Designing a minibinder for a bacterial DUF3791 protein

A lone histidine stands out among the mostly acidic and aliphatic side chains of the binding site on our target, a bacterial DUF3791 domain-containing protein. The site is largely helical, as is the 84-residue binder. All structures and binding effects here are computed, not measured.

The target sequence: MSKEGEFFIYLLERYADFKKQKASDILKLWDEADLTKLIYDLYEIYHVERLENAFEDIDILLKERSGLVEA

The starting binder: MKVKISLAVLKKKAKRALRKLEENGVPGEELEEVIEVIDVVEDLEDEDEDDEDSEEYAELLEELIRKLKSAMKVLEAVRRRRRR

Co-folded model of the target and the binder:
Amino acid sequence: MSKEGEFFIYLLERYADFKKQKASDILKLWDEADLTKLIYDLYEIYHVERLENAFEDIDILLKERSGLVEA
Amino acid sequence: MKVKISLAVLKKKAKRALRKLEENGVPGEELEEVIEVIDVVEDLEDEDEDDEDSEEYAELLEELIRKLKSAMKVLEAVRRRRRR
Repeated sequence: MSKEGEFFIYLLERYADFKKQKASDILKLWDEADLTKLIYDLYEIYHVERLENAFEDIDILLKERSGLVEA
Repeated sequence: MKVKISLAVLKKKAKRALRKLEENGVPGEELEEVIEVIDVVEDLEDEDEDDEDSEEYAELLEELIRKLKSAMKVLEAVRRRRRR
């Protein structure tokens, strides 16, 4: 498995722990929001930052892609 | 389907990268690339939303992401040398 793939799984598992959900459920959520490729492609950024910064980004992106802009 | 990052997240990441590059004493040419990312994002925030679906817009975002990735690679290399 590539370094990008290993980090992606690590990030997924840490995010799932953060949200207290199964990693499989989080991956499904990311796929449904069309975020999986983006998060994978941002390896160069996220692996040199604290994971909490990536969690914040992912939460923002999920909120935006749910079609919710605060009315 | 092209990868689409939101302008808000991209700007957040670019500003953080700039701060980290400055804190680590990285030369100005890398700083200039990140400043360009911020400037372009701010210009895009002022544009009509209808342009956000164009292939040209998607290519521009991909280019900005590439510049940011390059800056993070420099930051990683500098941090390995300093280890403090």

Each mutant is made from the best design so far and compared with it. Mutations are always in the binder.

We begin with Val3 to Leu and Val9 to Ala. Val3, in the opening loop, rests on the target's Lys37 and Leu38, and Val9, in the first helix, on its Asp57, Ile60 and Leu61. Does this mutant improve binding? No, a large regression is predicted, with no reliable binding pose. A bulkier loop or thinner helix packing could be responsible.

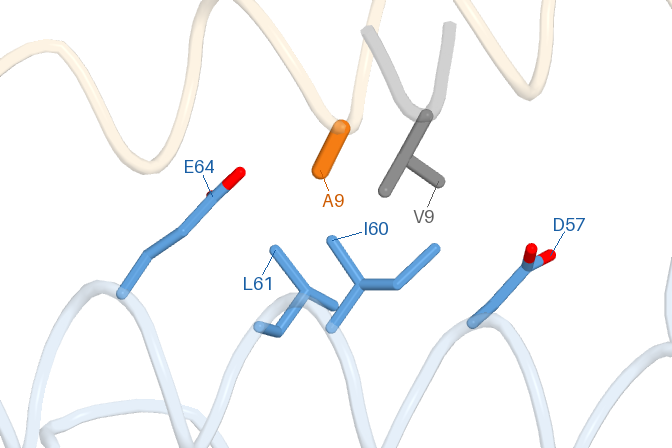
Val9 to Ala near the target's Asp57, Ile60, Leu61 and Glu64, with the old side chain gray, the new one orange and target residues blue. Here and below, any dashes link polar atoms that lie close in one sampled model; the text goes by what most predictions agree on, which may be fewer bonds.

Arg19 to Lys changes a first-helix residue with no steady target contact. Is the mutant a weaker or stronger partner? Apparently neither, in the prediction. Lysine keeps the charge and likewise finds no partner.

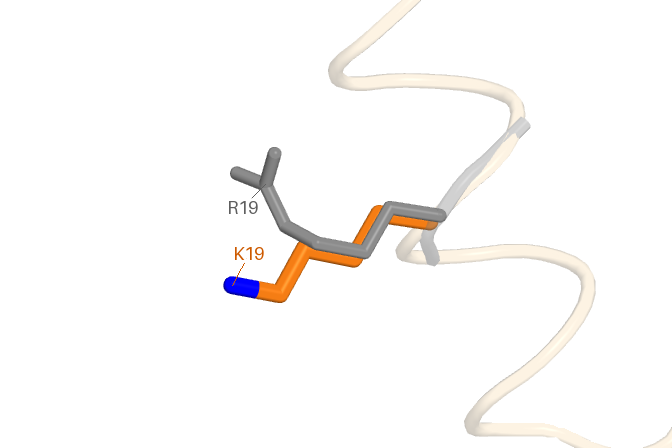
Arg19 to Lys, with no target residue close enough to draw.

Val9 to Leu enlarges the side chain on the target's Ile60 and Leu61, while Lys13 to Gly removes salt bridges to its Glu49 and Asp57. What does that do to affinity? It sharply reduces predicted affinity, leaving no credible pose. Leucine may crowd the interface, or flexible glycine may loosen the first helix.

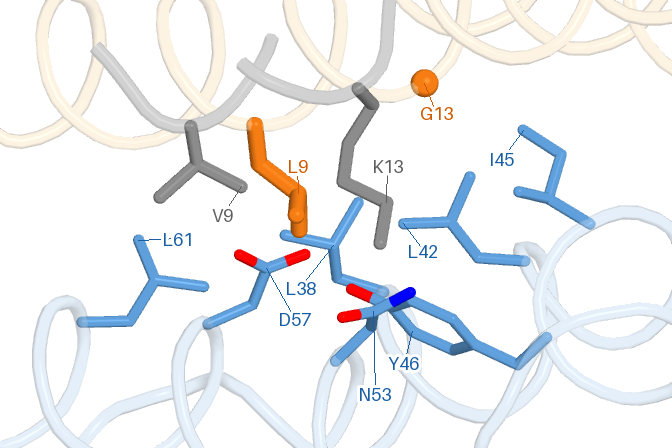
Val9 to Leu and Lys13 to Gly, with target residues including Leu42, Ile45, Asp57 and Leu61.

Val3 to Gly strips away the side chain lying on the target's Lys37 and Leu38. Would you say it raises binding? It does, by the computation. The backbone of Gly3 now hydrogen-bonds to the target's Asp34, perhaps because glycine lets the loop bend in ways branched valine resists. This becomes the best design so far.

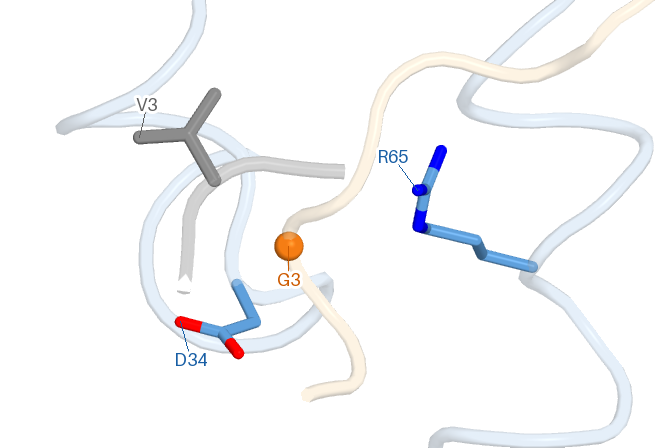
Val3 to Gly near the target's Asp34 and Arg65, with the old binder laid onto the new pose.

Next door, Lys2 to Phe replaces a residue that touches the target's Asp34 and makes a backbone hydrogen bond to its Arg65. Might this mutant bind more poorly? No, predicted binding is similar. Phe2 makes no steady contact and Gly3 loses its bond to Asp34, so that bond alone may not explain glycine's advantage.

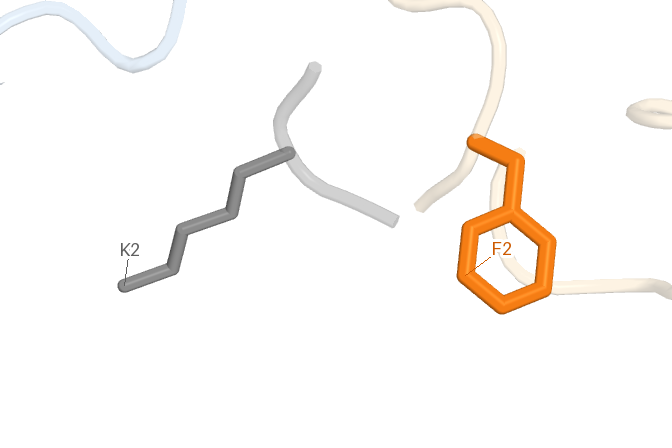
Lys2 to Phe, with the old binder laid onto the new pose and no target residue close enough to draw.

In the third helix come Met72 to Arg and Arg79 to Leu. Met72 lies against the target's Ile45, Val48 and Glu49, while Arg79 only grazes its Val48. Is this an improvement? No, modelled binding is far worse, and no dependable pose emerges. Forcing a charge onto a greasy patch is a plausible cause, though Leu79 may share the blame.

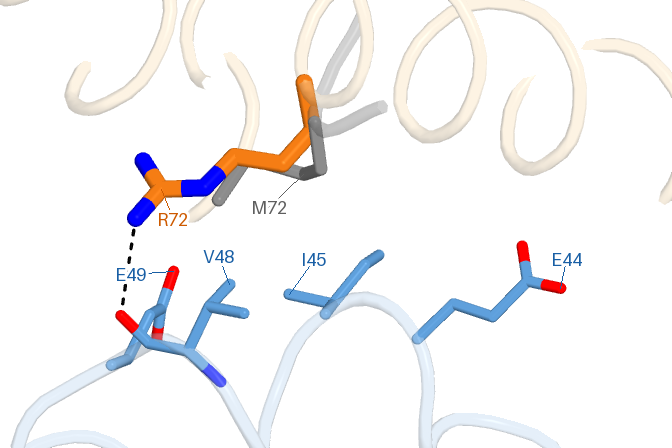
Met72 to Arg beside the target's Glu44, Ile45, Val48 and Glu49.

Met72 to Leu keeps the residue on that same patch hydrophobic. Does it make a weaker or stronger partner? Weaker, the prediction suggests. Leu72 holds the target's Ile45 but loses Val48 and Glu49, although the binder's Ile65 picks up the target's Leu42. Methionine's longer, flexible chain probably spans the patch better.

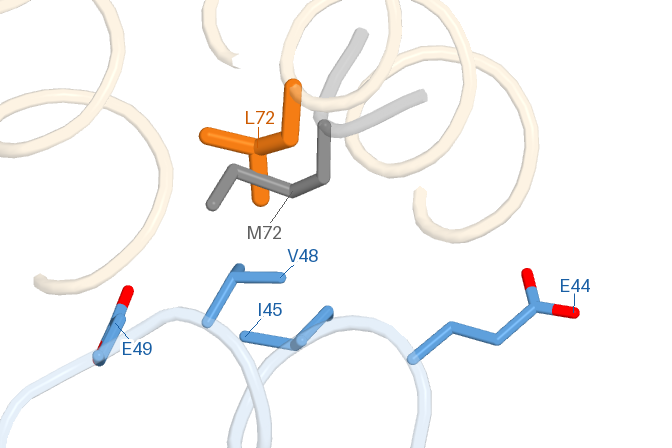
Met72 to Leu beside the target's Glu44, Ile45, Val48 and Glu49.

Lys13 to Ile gives up the salt bridges to the target's Glu49 and Asp57. What happens to affinity? It is predicted to rise. Ile13 settles on the target's Ile45, the binder's Arg16 takes over Asp57, and its Glu76 gains a hydrogen bond to the target's His47. The binder's Lys12 loses its bridges to Glu56 and Asp57, but covering a hydrophobic surface seems worth the price. We carry Ile13 forward.

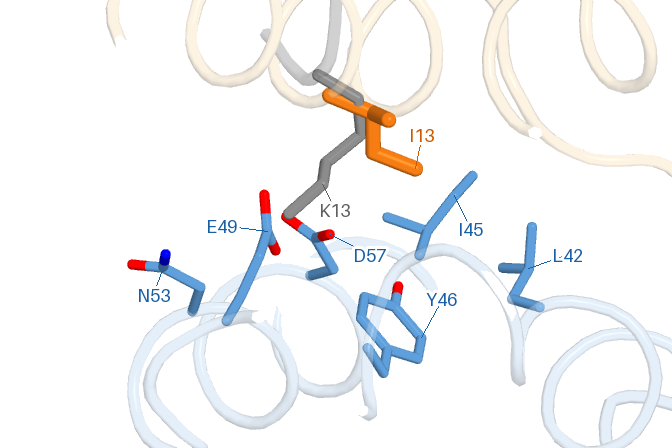
Lys13 to Ile among the target's Leu42, Ile45, Tyr46, Glu49, Asn53 and Asp57.

Lys73 to Val shortens a third-helix side chain leaning on the target's Glu44. Does that raise binding? It doesn't; computed binding is flat. Valine hardly reaches Glu44, suggesting that this contact adds little.

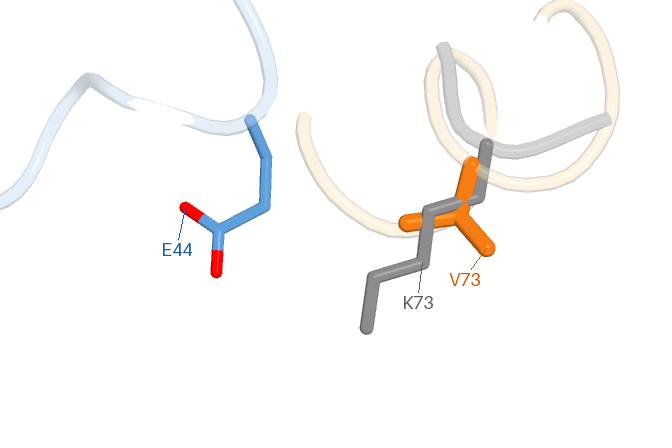
Lys73 to Val near the target's Glu44.

Now take Arg16 to Lys with Glu76 to Tyr. Arg16 bridges the target's Glu49 and Asp57 and touches its Asn53, while Glu76 hydrogen-bonds to its His47 and rests on Val48. Might binding suffer? Yes, much poorer binding is expected. Lys16 hydrogen-bonds to Asn53 but loses the bridges, and Tyr76 keeps only Val48. Either loss could matter, and the binder's Lys12 regaining Glu56 and Asp57 does not compensate.

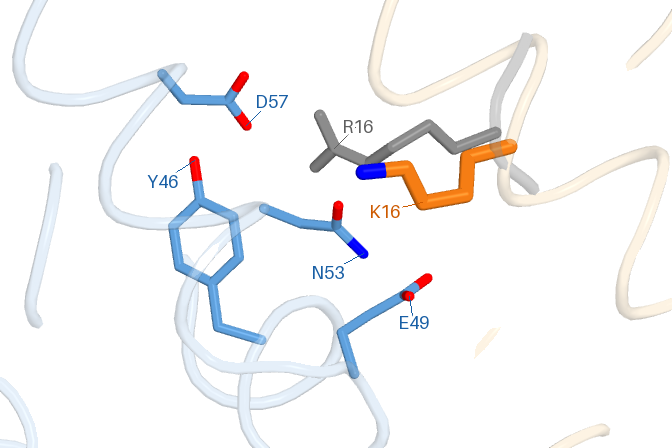
Arg16 to Lys near the target's Tyr46, Glu49, Asn53 and Asp57.

Gly3 to Ala and Ile5 to Tyr alter the loop, where Gly3 bonds to the target's Asp34 and Ile5 sits on its Leu38. Is binding improved? No, a regression is predicted. Ala3 loses Asp34 and just brushes the target's Arg65. Tyr5 keeps Leu38 and, along with the binder's Ile13 and Ile65, reaches the target's Leu42. The loop may need glycine's freedom, or the ring may fit awkwardly.

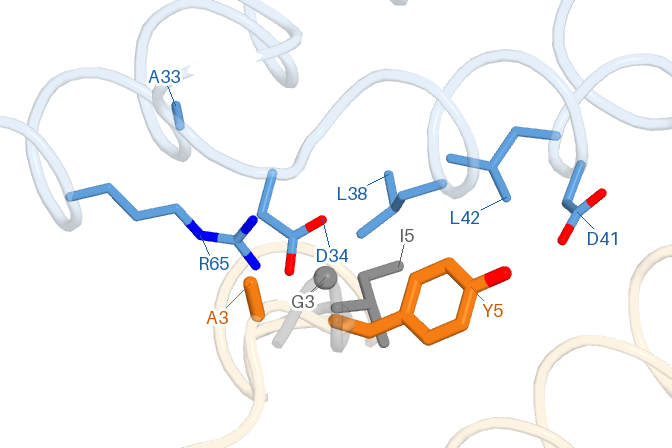
Ile5 to Tyr and Gly3 to Ala, with target residues including Asp34, Leu38, Leu42 and Arg65.

Arg66 to Ala trims a third-helix residue with no lasting target contact. Weaker or stronger? Neither, the model indicates. Alanine suits a helix, and there is no interaction to lose.

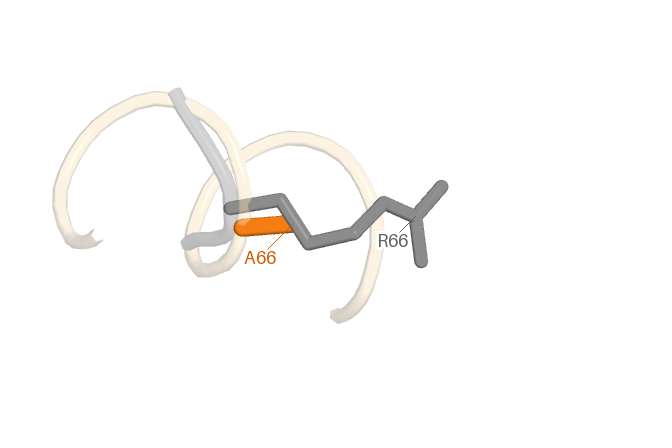
Arg66 to Ala, with no target residue close enough to draw.

Lys12 to Arg and Lys20 to Leu both fall in the first helix. Lys12 now touches only the target's Ile60, and Lys20 has no steady partner. What does the pair do to affinity? It raises predicted affinity. Arg12 keeps Ile60 and bridges the target's Glu56 and Asp57, while Leu20 rests against its Glu49. Arginine's broad charged tip may suit neighboring acids, though the credit cannot be divided. Both mutations join the best design so far.

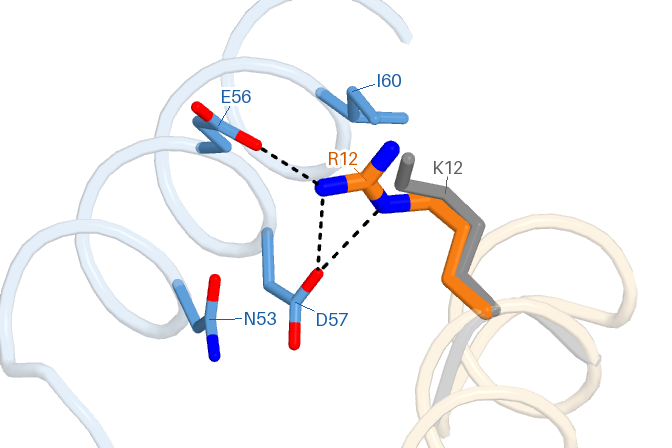
Lys12 to Arg near the target's Asn53, Glu56, Asp57 and Ile60.

Consider Arg16 to His with Lys69 to His. Arg16 bridges the target's Glu49 and Asp57. Lys69, in the third helix, bridges its Glu44, touches Ile45 and hydrogen-bonds to the backbone of Asp41. Does binding go up? It doesn't; the prediction falls steeply. His16 touches Glu49 and Asn53, and His69 keeps the packing and hydrogen bond, but the salt bridges vanish at both positions. The binder's Glu76 also sits near the like-charged Glu44. Short, mostly neutral histidine is probably a poor match for these acids.

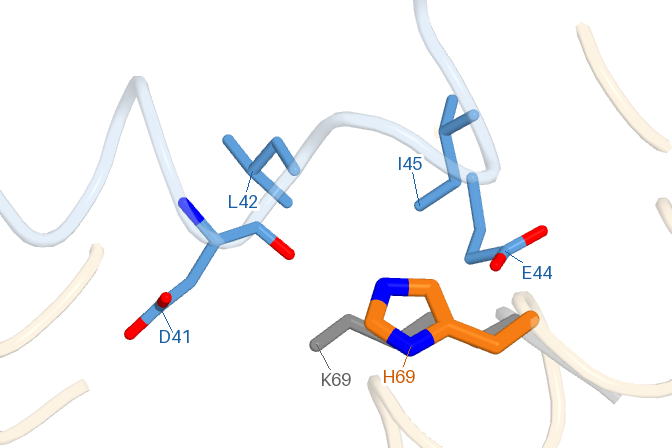
Lys69 to His near the target's Asp41, Leu42, Glu44 and Ile45.

Val40 to Ile enlarges a second-helix residue that has no steady hold on the target. Might it bind more poorly? No, similar binding is expected. Isoleucine also stays clear of the interface.

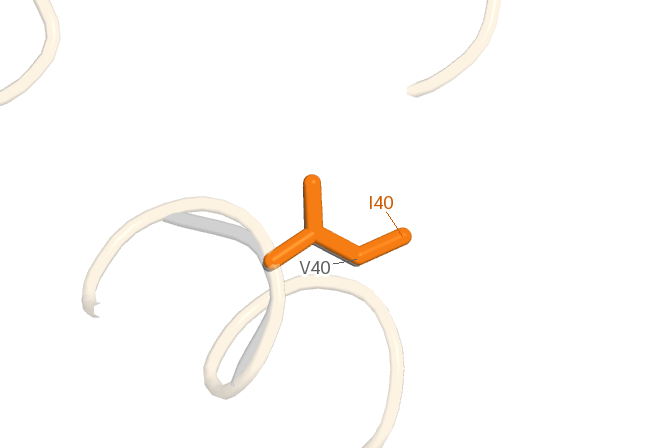
Val40 to Ile, with no target residue close enough to draw.

Leu31 to Ile reshapes another second-helix residue without a regular target partner. Is it an improvement? No, predicted binding is neither better nor worse. The swap preserves size and makes no new contact.

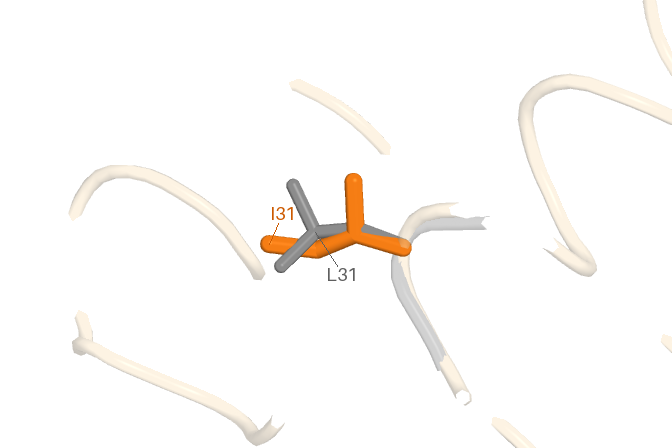
Leu31 to Ile, with no target residue close enough to draw.

Arg12 to Ile and Arg16 to Gln remove the charges facing the target's Glu49, Glu56 and Asp57. Is this partner weaker or stronger? Far weaker, it appears from the computation, which finds no convincing pose. Neither replacement can form a salt bridge, so the acidic cluster presumably goes unanswered.

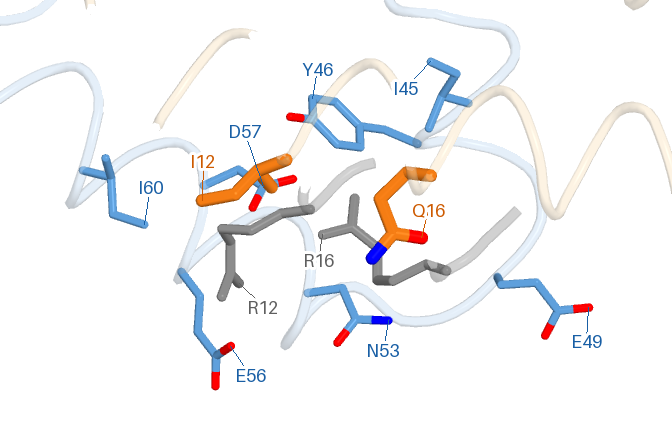
Arg16 to Gln and Arg12 to Ile, with target residues including Glu49, Asn53, Glu56 and Asp57.

Lys2 to Asn changes a residue that skims the target's Asp34, and Ile13 to Leu changes one on its Ile45. What becomes of affinity? The prediction stays about level. Asn2 still skims Asp34, and Leu13 spreads across the target's Leu42, Ile45 and Tyr46. Either hydrophobic side chain seems to serve, and wider contact brings no evident gain.

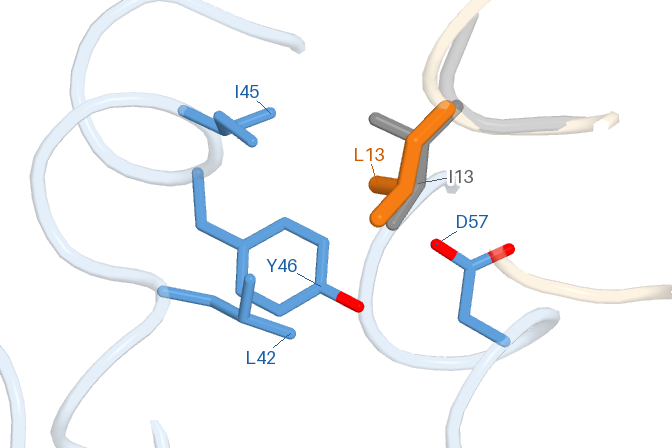
Ile13 to Leu near the target's Leu42, Ile45, Tyr46 and Asp57.

Val9 to Ala, on its own, shrinks the residue lying on the target's Asp57, Ile60 and Leu61. Would you say it raises binding? It doesn't; it lowers predicted binding. Ala9 retains only Leu61, so a methyl group is probably too small to fill the space.

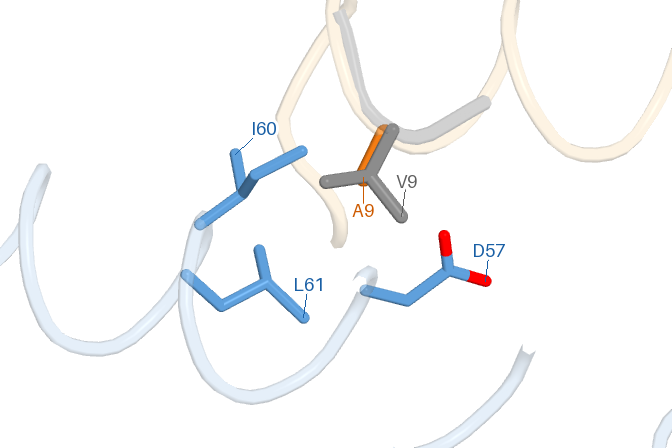
Val9 to Ala near the target's Asp57, Ile60 and Leu61.

The best design overall carries Val3 to Gly, Lys12 to Arg, Lys13 to Ile and Lys20 to Leu. It is predicted to bind far better than the start, with a confidently modelled interface.

Its sequence: MKGKISLAVLKRIAKRALRLLEENGVPGEELEEVIEVIDVVEDLEDEDEDDEDSEEYAELLEELIRKLKSAMKVLEAVRRRRRR

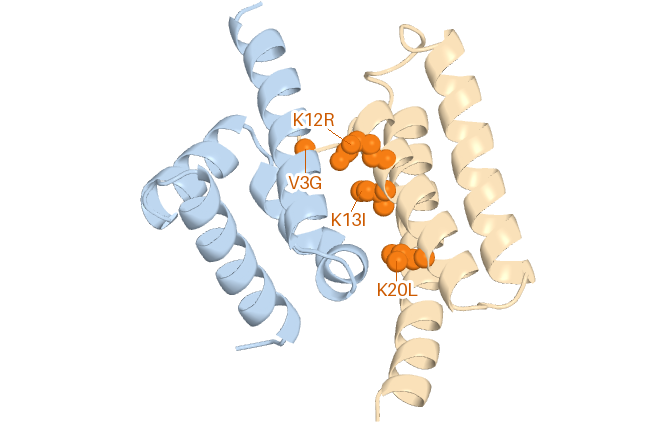
The final complex, with the target pale blue, the binder pale orange and side chains that differ from the start as orange spheres.

So what does this target want? The predictions favor hydrophobic side chains of the right reach: the binder's Val9 on the target's Ile60 and Leu61, isoleucine or leucine at binder position 13 on Ile45, and Met72 across Ile45 and Val48. Around them they favor long, positive side chains, with the binder's Arg12 and Arg16 facing Glu49, Glu56 and Asp57, and its Lys69 facing Glu44. The binder's Glu76 pairs with the target's His47 and its Leu20 rests on Glu49, although these two and the charged trio were only changed alongside other mutations. In the opening loop, glycine is favored at position 3, with Ile5 on the target's Leu38.

The predictions argue against shortening the binder's Val9 or Met72, restoring a side chain at position 3, or removing the charges that face the acids. Conservative changes away from the interface are expected to make little difference.